The antibody Fv covered a surface of a DUF3368 domain-containing protein from Acidobacteriota made up of a histidine-bearing loop, the helix following it, and charged side chains on neighbouring helices. All structures and changes in binding described here were predicted by computation, and none was measured.

Target sequence: MTVVADSSPLIILAKLGCFDLLNKLYPHLYISAEVHREVVIAGAGLPGASEVAKSQWIEVKHLLHPGDLPAVQQKFGLGVGELSTILLGKELKADAVLLDDYHARKLAKEENLRVRGSIGLLEAFYRRGYLSDLRGVFQQLISHNVYIDRRLLNRRLLALGITPL

Starting design: VH: QVQLQQSGAEVKKPGSSVKVSCKASGGSINSGGISWVRQAPGQGLEWMGGIIPVYDATNYAQKFQGRVTITADESTSTAYMELSSLRSEDTAVYYCAQRPLINPAPFYWGKGTLVTVSS VL: SYVLTQPPSASGTPGQRVAISCSGSNSNIGSYPVHWYQQLPGAAPKLLIYSNDERASGVPDRFSGSNSGTSASLAISRLQSEDEADYYCAAWDYSLNAWVFGGGTKVTVL

Co-folded model of the target and the binder:
């Protein structure tokens, strides 16, 4: 199974104390050199930096065509981390890419990539029994100023038989 | 085998524009990125910019921003580079080069187009 | 001036080994693979080595590439008269958002 992650899901899972659960779901994970630079180097001392740097199950991978990033970025108006995740996902024929930004997710789907976001990851942890308090984690997610539609969270909770927020 | 056929040599006056063509045969112009690289007499290689034809996405070296336009036409399998406001220091051989999707660097090169800028 | 630094010339006699250095920075060679081009007199550049140390199709095994930190090297063992050419290193640079080349090294076979 080949999975490539953007910065946002890694940072969010670190903030929620759920970073290590990602390893239980994916024994091996790829990030682009650009995502590594963003989270570990530019983001030193912030959530996700030490978690990613310490994780031997996360492999840093260089794009075959890093020179495509500026042209694609100018064309689509997305961040370097998101575009490098999509391009790396295409190069590796990834089974999934982990993205949160709406426009990045839309582009990835148009490029025939399977997409999972932070909310979907948290739900997967709950379904697998790795996470026992999904509602509590969704409350923390809202309190951390993440732009997430509360109705979406409540639909997910209700579908699982959990009290809405 | 991809072959890149470039348009012929040109003599231009300062202040004019030039448009060099690069036609791919034995493959598609959409099969990866196209770069334009120039070489002034006795000098080294200088990357000018490139296009990813499938996205119609361009990137230009800062030195040429505002003077260079790179385009591609899928129906004729041809890329173009137009350089405006020509000066004598723009006298060079202009190469197109294709980077196929599976290759990490430009692999197929045209034979070059000499552009001479003189009054 | 050129972003990547190469010696302007190198020479050797047939059978000798010649090495060409290429010096860059963290934004290019320190982050991305180096590629090497050979340009014979009057010809277009030809890809010689890609991804630091991989030979392009048809390139003899006497050509080899290596890299360390922000520097790279092209070596030509068993130098032959047909190796007389200009050699350019190239890399992507994320600070400039551009391909960057060295100034070229003229190899002379004595």
């Amino acid at each position: 199974m080949t999975v490539v992650a953007d910065s946002s899901p890694l940072i969010i899972l670190a903030k929620l104390g759920c970073f290590d659960l990602l390893n239980k779901l994916y024994p091996h994970l790829y990030i682009s050199a650009e995502v590594h630079r963003e989270v570990v180097i530019a983001g030193a001392g912030l959530p996700g930096a030490s978690e990613v740097a310490k994780s031997q199950w996360i492999e840093v991978k260089h794009l075959l065509h890093p020179g495509d990033l500026p042209a694609v970025q100018q064309k689509f108006g997305l961040g370097v981390g998101e575009l490098s995740t999509i391009l790396l996902g295409k190069e590796l024929k990834a089974d999934a890419v982990l993205l949160d930004d709406y426009h990045a997710r839309k582009l990835a789907k148009e490029e025939n990539l399977r997409v999972r976001g932070s909310i979907g990851l948290l739900e997967a942890f709950y379904r697998r029994g790795y996470l026992s308090d999904l509602r509590g984690v969704f409350q923390q997610l809202i309190s951390h100023n993440v732009y997430i539609d509360r109705r979406l969270l409540n639909r997910r909770l209700l579908a699982l038989g959990i009290t809405p927020l | 085998q991809v072959q890149l056929q470039q348009s012929g040599a040109e003599v231009k006056k300062p202040g004019s524009s030039v448009k060099v063509s690069c036609k791919a045969s034995g493959g598609s112009i959409n099969s990866g990125g196209i770069s334009w690289v120039r070489q002034a007499p006795g000098q080294g290689l200088e990357w000018m910019g490139g296009i990813i034809p499938v996205y119609d996405a361009t990137n230009y070296a800062q030195k040429f921003q505002g003077r260079v336009t790179i385009t591609a036409d899928e129906s004729t399998s041809t890329a173009y580079m137009e350089l405006s406001s020509l000066r004598s220091e723009d006298t060079a051989v202009y190469y197109c080069a294709q980077r196929p999707l599976i290759n990490p660097a430009p692999f197929y090169w045209g034979k070059g187009t000499l552009v001479t800028v003189s009054s | 001036s050129y972003v990547l630094t190469q010696p302007p010339s190198a020479s050797g006699t047939p059978g000798q080994r010649v090495a060409i250095s290429c010096s860059g920075s963290n934004s290019n060679i320190g982050s991305y693979p180096v590629h090497w081009y050979q340009q014979l007199p009057g010809a277009a550049p030809k890809l010689l080595i890609y991804s630091n140390d991989e030979r392009a199709s048809g390139v003899p095994d006497r050509f080899s590439g290596s890299n360390s930190g922000t520097s790279a090297s092209l070596a030509i063992s068993r130098l032959q008269s047909e190796d007389e050419a200009d050699y350019y290193c190239a890399a992507w640079d994320y600070s400039l958002n551009a391909w960057v080349f060295g100034g070229g090294t003229k190899v002379t076979v004595l």

Residues were numbered sequentially along each chain, and those without a VH or VL label belong to the target. Each variant was made from, and compared with, the best design so far, termed the parent.

VL S31D with VL Y32W was predicted to destabilize the complex greatly. In the parent, the backbone of VL S31 hydrogen-bonded to H62, while VL Y32 hydrogen-bonded to E34 and lay against P66. The variant could not be placed reliably on the target. Added charge or a bulkier ring may have been responsible, but the replacements were not separated.

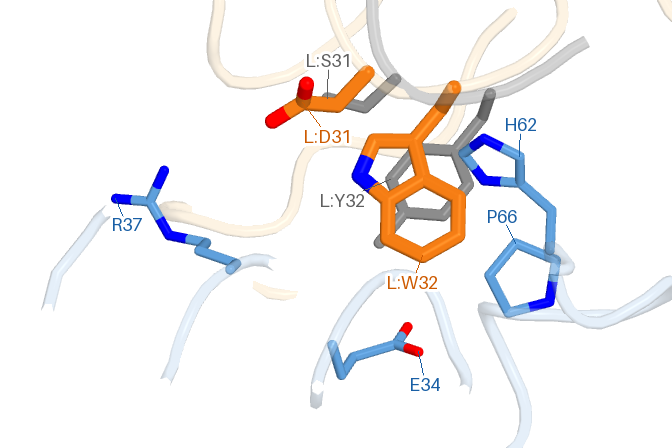
VL S31D and Y32W near E34, R37, H62 and P66, with old side chains gray, new ones orange and target residues blue. Dashes in these pictures mark polar contacts in a single prediction; only those that persist from model to model count as bonds in the text.

VH I102G with VH N103L left predicted binding essentially unchanged. VH 102 only grazed L64 before and after, and the hydrogen bond from VH 103 to H65 survived, as it used the binder's backbone. VH N59 gained contact with P70, but the parent was retained.

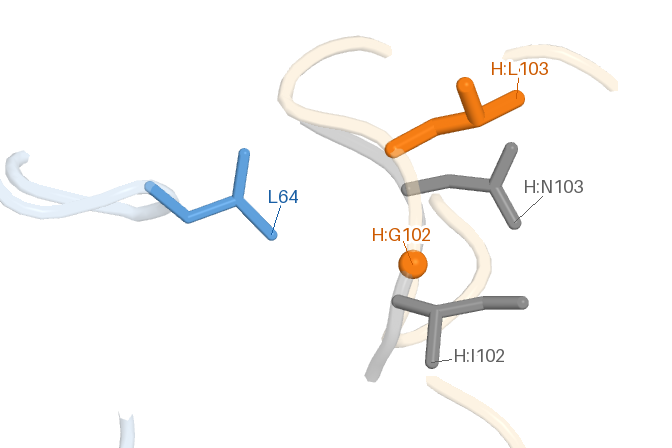
VH I102G and N103L beside L64.

VH I102V was also predicted to bind about as well as the parent. Valine, like isoleucine, merely brushed L64, so shortening the side chain evidently cost little in this pose.

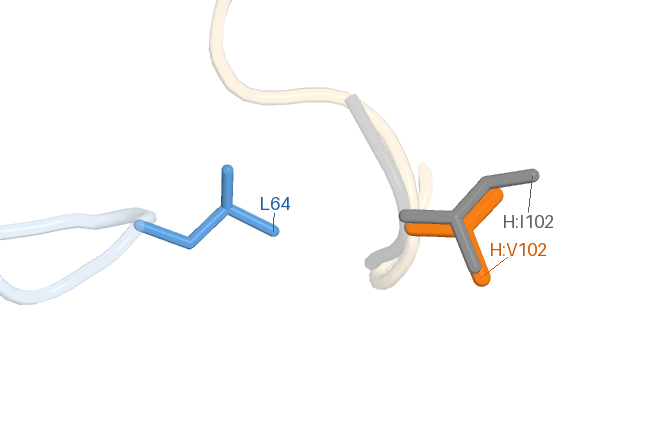
VH I102V beside L64.

Combining VH I102N with VH P104L was predicted to weaken binding severely. VH P104 had rested against L64, and the variant had no dependable binding orientation. Given the tolerance at VH 102, loss of the proline's packing or rigidity was the likelier cause, although asparagine was not tested alone.

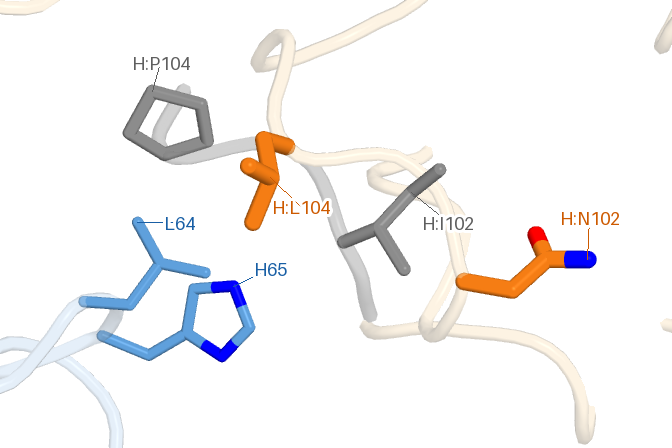
VH I102N and P104L, overlaid on the parent's pose, with L64 and H65.

The variant carrying VH Y55D and VH T58D was predicted to bind far worse. VH Y55 had packed against F76 and E111 and hydrogen-bonded to K90 and E111, whereas VH T58 had scarcely reached A71 and Q74. The new pose was uncertain, but aspartate would remove the ring and could bring negative charge near E111.

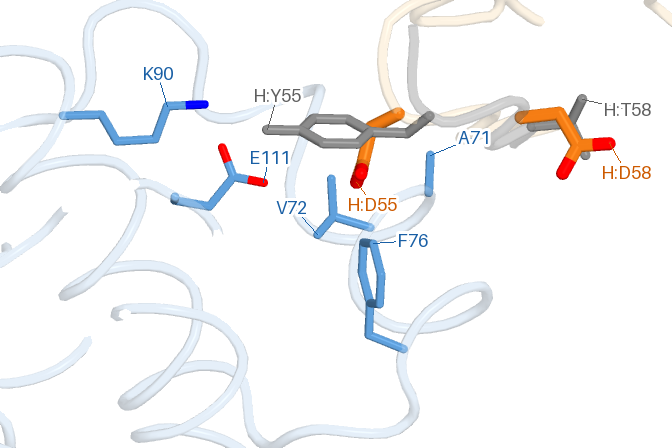
VH Y55D and T58D, overlaid on the parent's pose, with A71, V72, F76, K90 and E111.

VH Y55Q alone was predicted to weaken binding, again without a well-defined pose. Glutamine can form hydrogen bonds but has no aromatic face to offer F76. The site therefore appeared to favor tyrosine's combination of a ring and a polar tip.

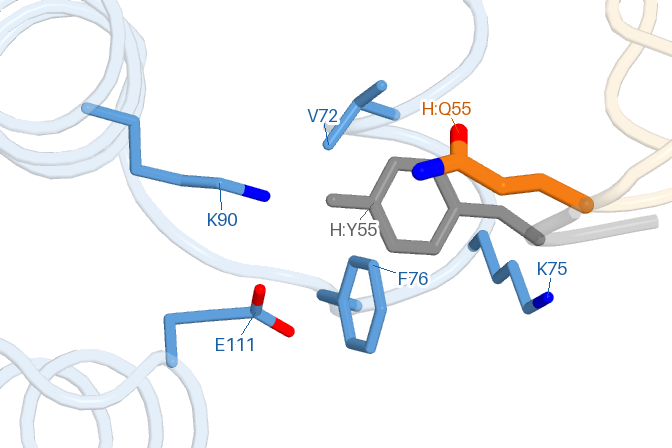
VH Y55Q with V72, K75, F76, K90 and E111.

Together, VH R99V and VH L101Q were predicted to destabilize the complex. VH R99 had formed a salt bridge with D68 and both packed against and hydrogen-bonded to H65, which also bonded to the VH L101 backbone. No trustworthy pose emerged, but valine could supply neither the charge nor the reach of arginine.

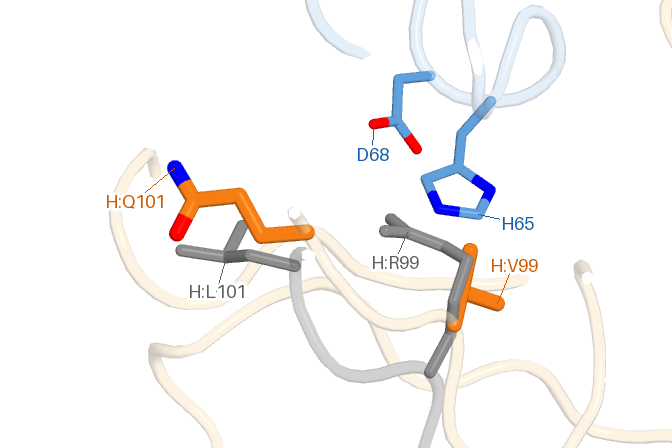
VH R99V and L101Q near H65 and D68.

With VH R99H alone, the Fv was predicted to bind worse, and its placement was unresolved. Histidine is shorter than arginine and mostly neutral, so it probably could not maintain the salt bridge to D68.

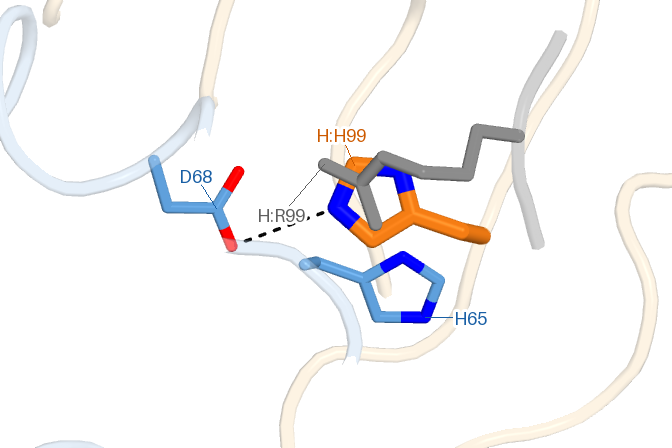
VH R99H near H65 and D68.

VH N103R was predicted to weaken binding. The parent's backbone bond to H65 had tolerated leucine here, and the variant's pose was too uncertain to show why arginine differed. Its length or charge may have been unsuitable.

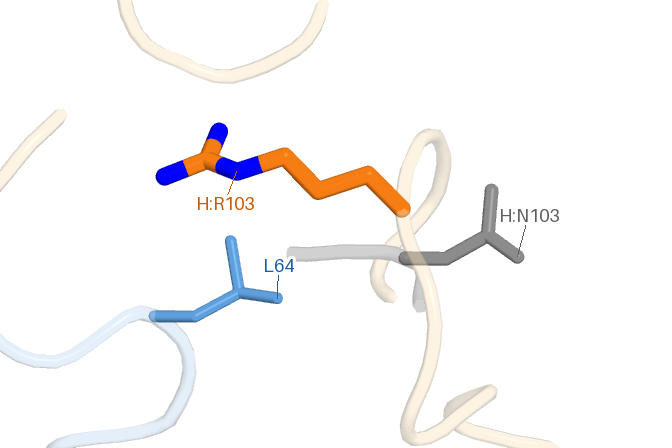
VH N103R, overlaid on the parent's pose, with L64.

VH V54R with VL P33Y was predicted to strengthen binding. Neither original residue had made a persistent contact. VH R54 formed a salt bridge with E111, albeit close to the like charge of K90, and VL Y33 packed against H62 and L64 while hydrogen-bonding to the H62 backbone. The pose shifted: VH N59 left A71 to bond with the G67 backbone, VH I102 reached K93, and VL Y32 met H62, while VH R99 and VH L101 lost their hydrogen bonds to H65. Either replacement could have contributed, and both were carried forward.

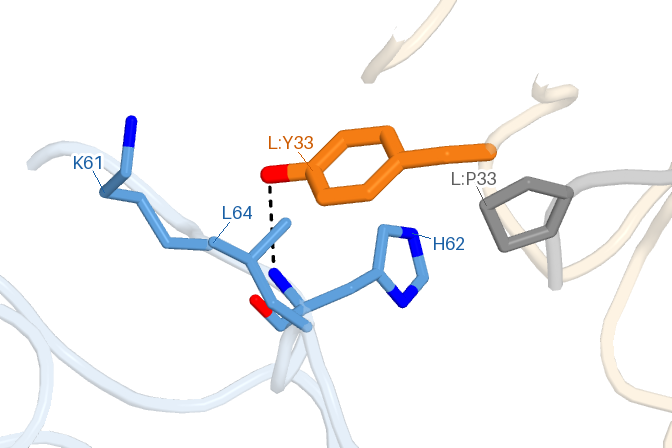
VL P33Y with K61, H62 and L64.

Adding VH N103G and VH F107Q was predicted to stabilize the complex further. In the shifted parent, VH N103 had made only marginal contact with E91, whereas VH G103 formed backbone-to-backbone hydrogen bonds with K90 and E91. Having no side chain may have let the loop approach more closely. VH Q107 gave up most of the phenylalanine's packing against H65, and the VH P100 backbone lost its bond to that residue. The pair, never tested separately, entered the parent.

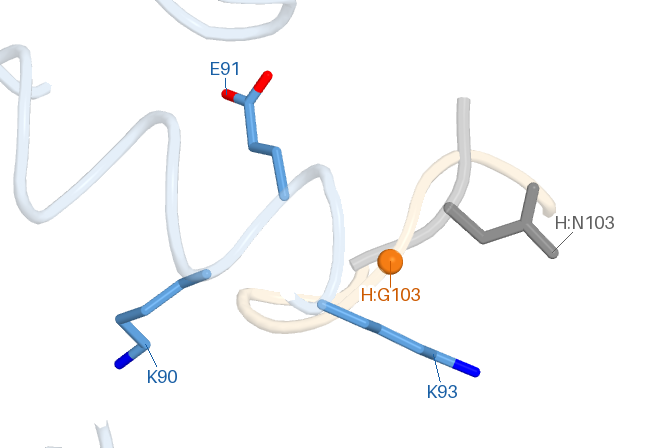
VH N103G with K90, E91 and K93.

VH I52L with VL Y50N was predicted to bind much worse. Leucine still packed against D68, and the framework replacement removed only a glancing contact with L64. However, VH N59 lost its bond to G67, and VH G103 exchanged K90 and E91 for H65, to which VH R99 also bonded again. These modest local changes did not explain the rearrangement.

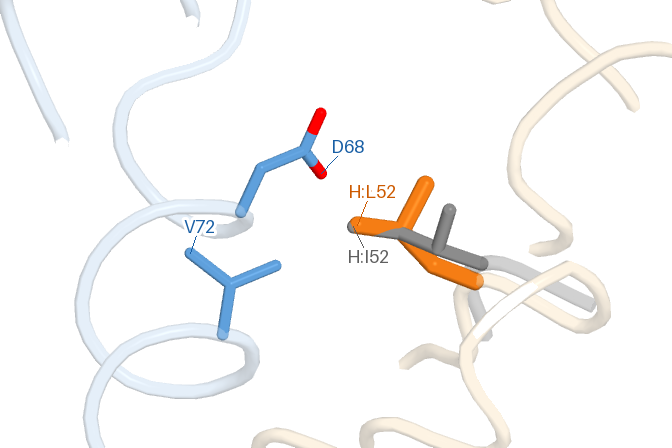
VH I52L with D68 and V72.

Binding was predicted to weaken with VH N59Y and VL S31T. The tyrosine lay against P70 and A71 in place of asparagine's bond to the G67 backbone, and VL T31 gained a backbone bond to H62. Elsewhere, VH Y55 lost its bond to K90, and VH G103 again left K90 and E91 for H65. The larger ring may have displaced the Fv, though its effect was not isolated.

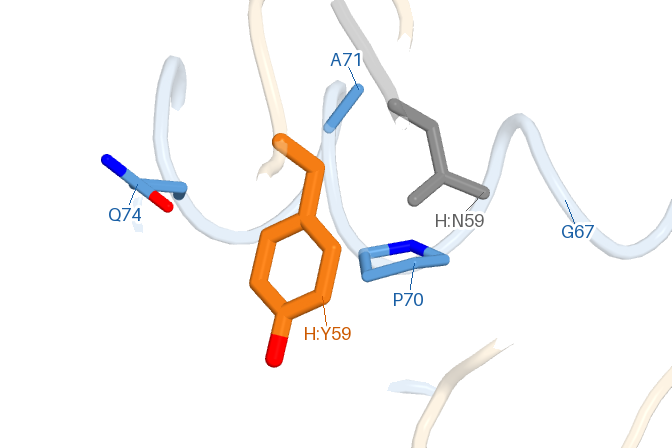
VH N59Y with G67, P70, A71 and Q74.

The reversion VL Y33P was predicted to destabilize the complex greatly. Proline made none of the tyrosine's contacts with H62 and L64. The links from VH N59 to G67, VH I102 to K93 and VH G103 to K90 also disappeared, suggesting that VL Y33 helped hold the whole Fv in its shifted pose.

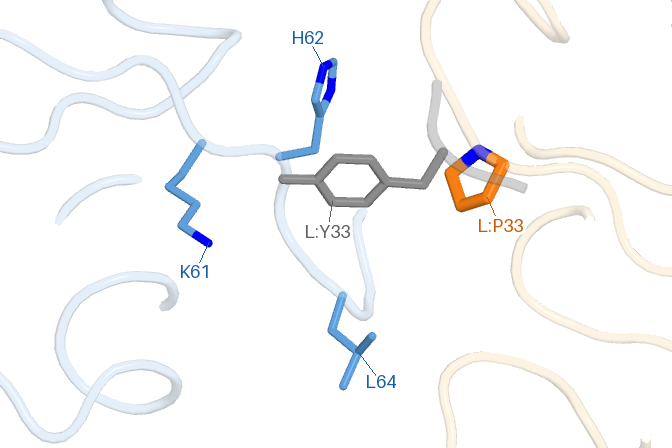
VL Y33P with K61, H62 and L64.

VH P106G was predicted to strengthen binding greatly and was carried forward. Neither residue made lasting contact with the target, so the effect was presumably indirect, with glycine perhaps letting CDR-H3 settle differently. VH D56 gained a salt bridge with K75, VH I102 packed against K90, and VL W99 against L64. VL Y32 lost its packing against H62 and its bonds to the backbone of L63 and L64.

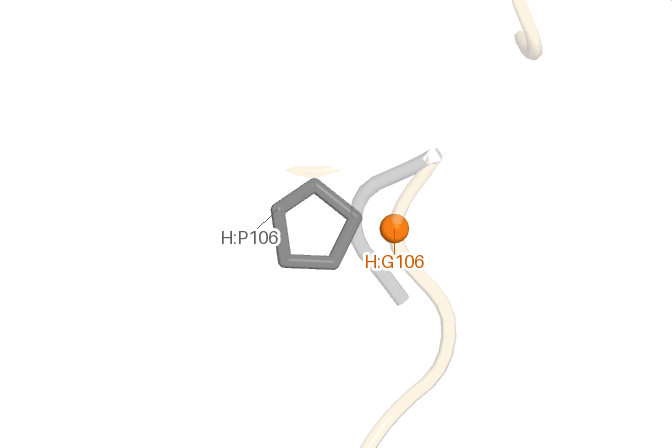
VH P106G, with no target residue near enough to be drawn.

VL Y32L made no appreciable difference to predicted binding and was not adopted. Leucine preserved the packing against P66 and added contact with H62, while VL W99 reached H65. A nonpolar side chain thus seemed sufficient here in this pose.

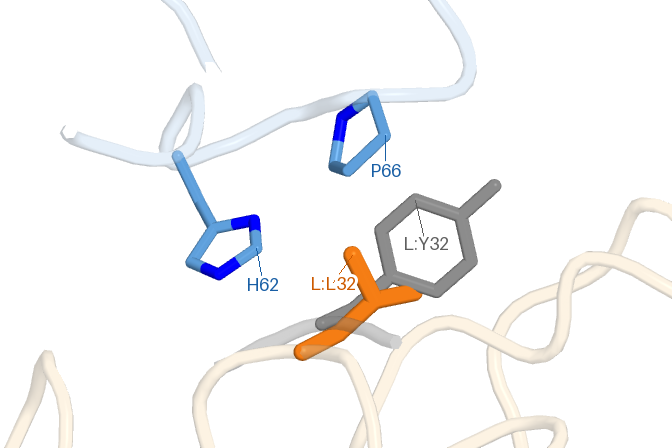
VL Y32L with H62 and P66.

The best design carried VH V54R, N103G, P106G and F107Q together with VL P33Y. It had a confidently modelled interface and was predicted to bind far better than the starting Fv.

Final design: VH: QVQLQQSGAEVKKPGSSVKVSCKASGGSINSGGISWVRQAPGQGLEWMGGIIPRYDATNYAQKFQGRVTITADESTSTAYMELSSLRSEDTAVYYCAQRPLIGPAGQYWGKGTLVTVSS VL: SYVLTQPPSASGTPGQRVAISCSGSNSNIGSYYVHWYQQLPGAAPKLLIYSNDERASGVPDRFSGSNSGTSASLAISRLQSEDEADYYCAAWDYSLNAWVFGGGTKVTVL

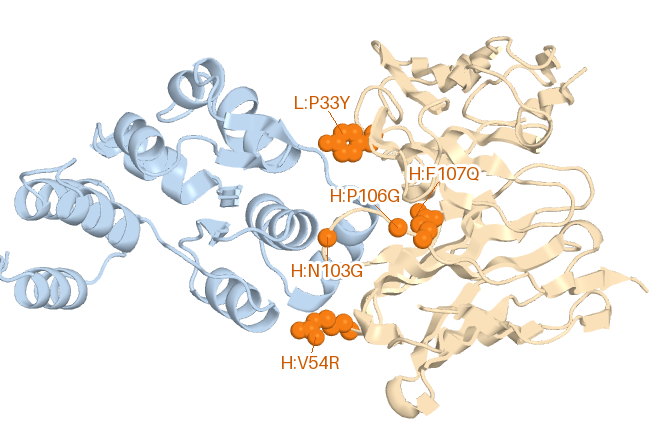
The final complex, with the target pale blue, the binder pale orange and side chains differing from the start as orange spheres.

Overall, the predictions favored tyrosines that both packed and hydrogen-bonded: VL Y33 at H62 and L64, and VH Y55 at V72, F76, K90 and E111. They also favored a long, positive side chain at VH 99 opposite D68. Salt bridges from VH R54 to E111 and VH D56 to K75, the VH N59 bond to G67, and packing by VL W92 and VL W99 around P66 accompanied these anchors, although their separate contributions were untested. In CDR-H3, glycine was preferred at VH 106 and, alongside VH Q107, at VH 103, where the backbone met K90 and E91. VL 32 accepted leucine, and VH 102 tolerated smaller residues in the original pose.

The predictions argued against removing either anchoring tyrosine, replacing VH R99 or placing arginine at VH 103. They also disfavored, in the pairs tested, VL S31D with VL Y32W, VH I102N with VH P104L, and the changes at VH 52 and VL 50 or at VH 59 and VL 31 that drew VH G103 away from K90 and E91.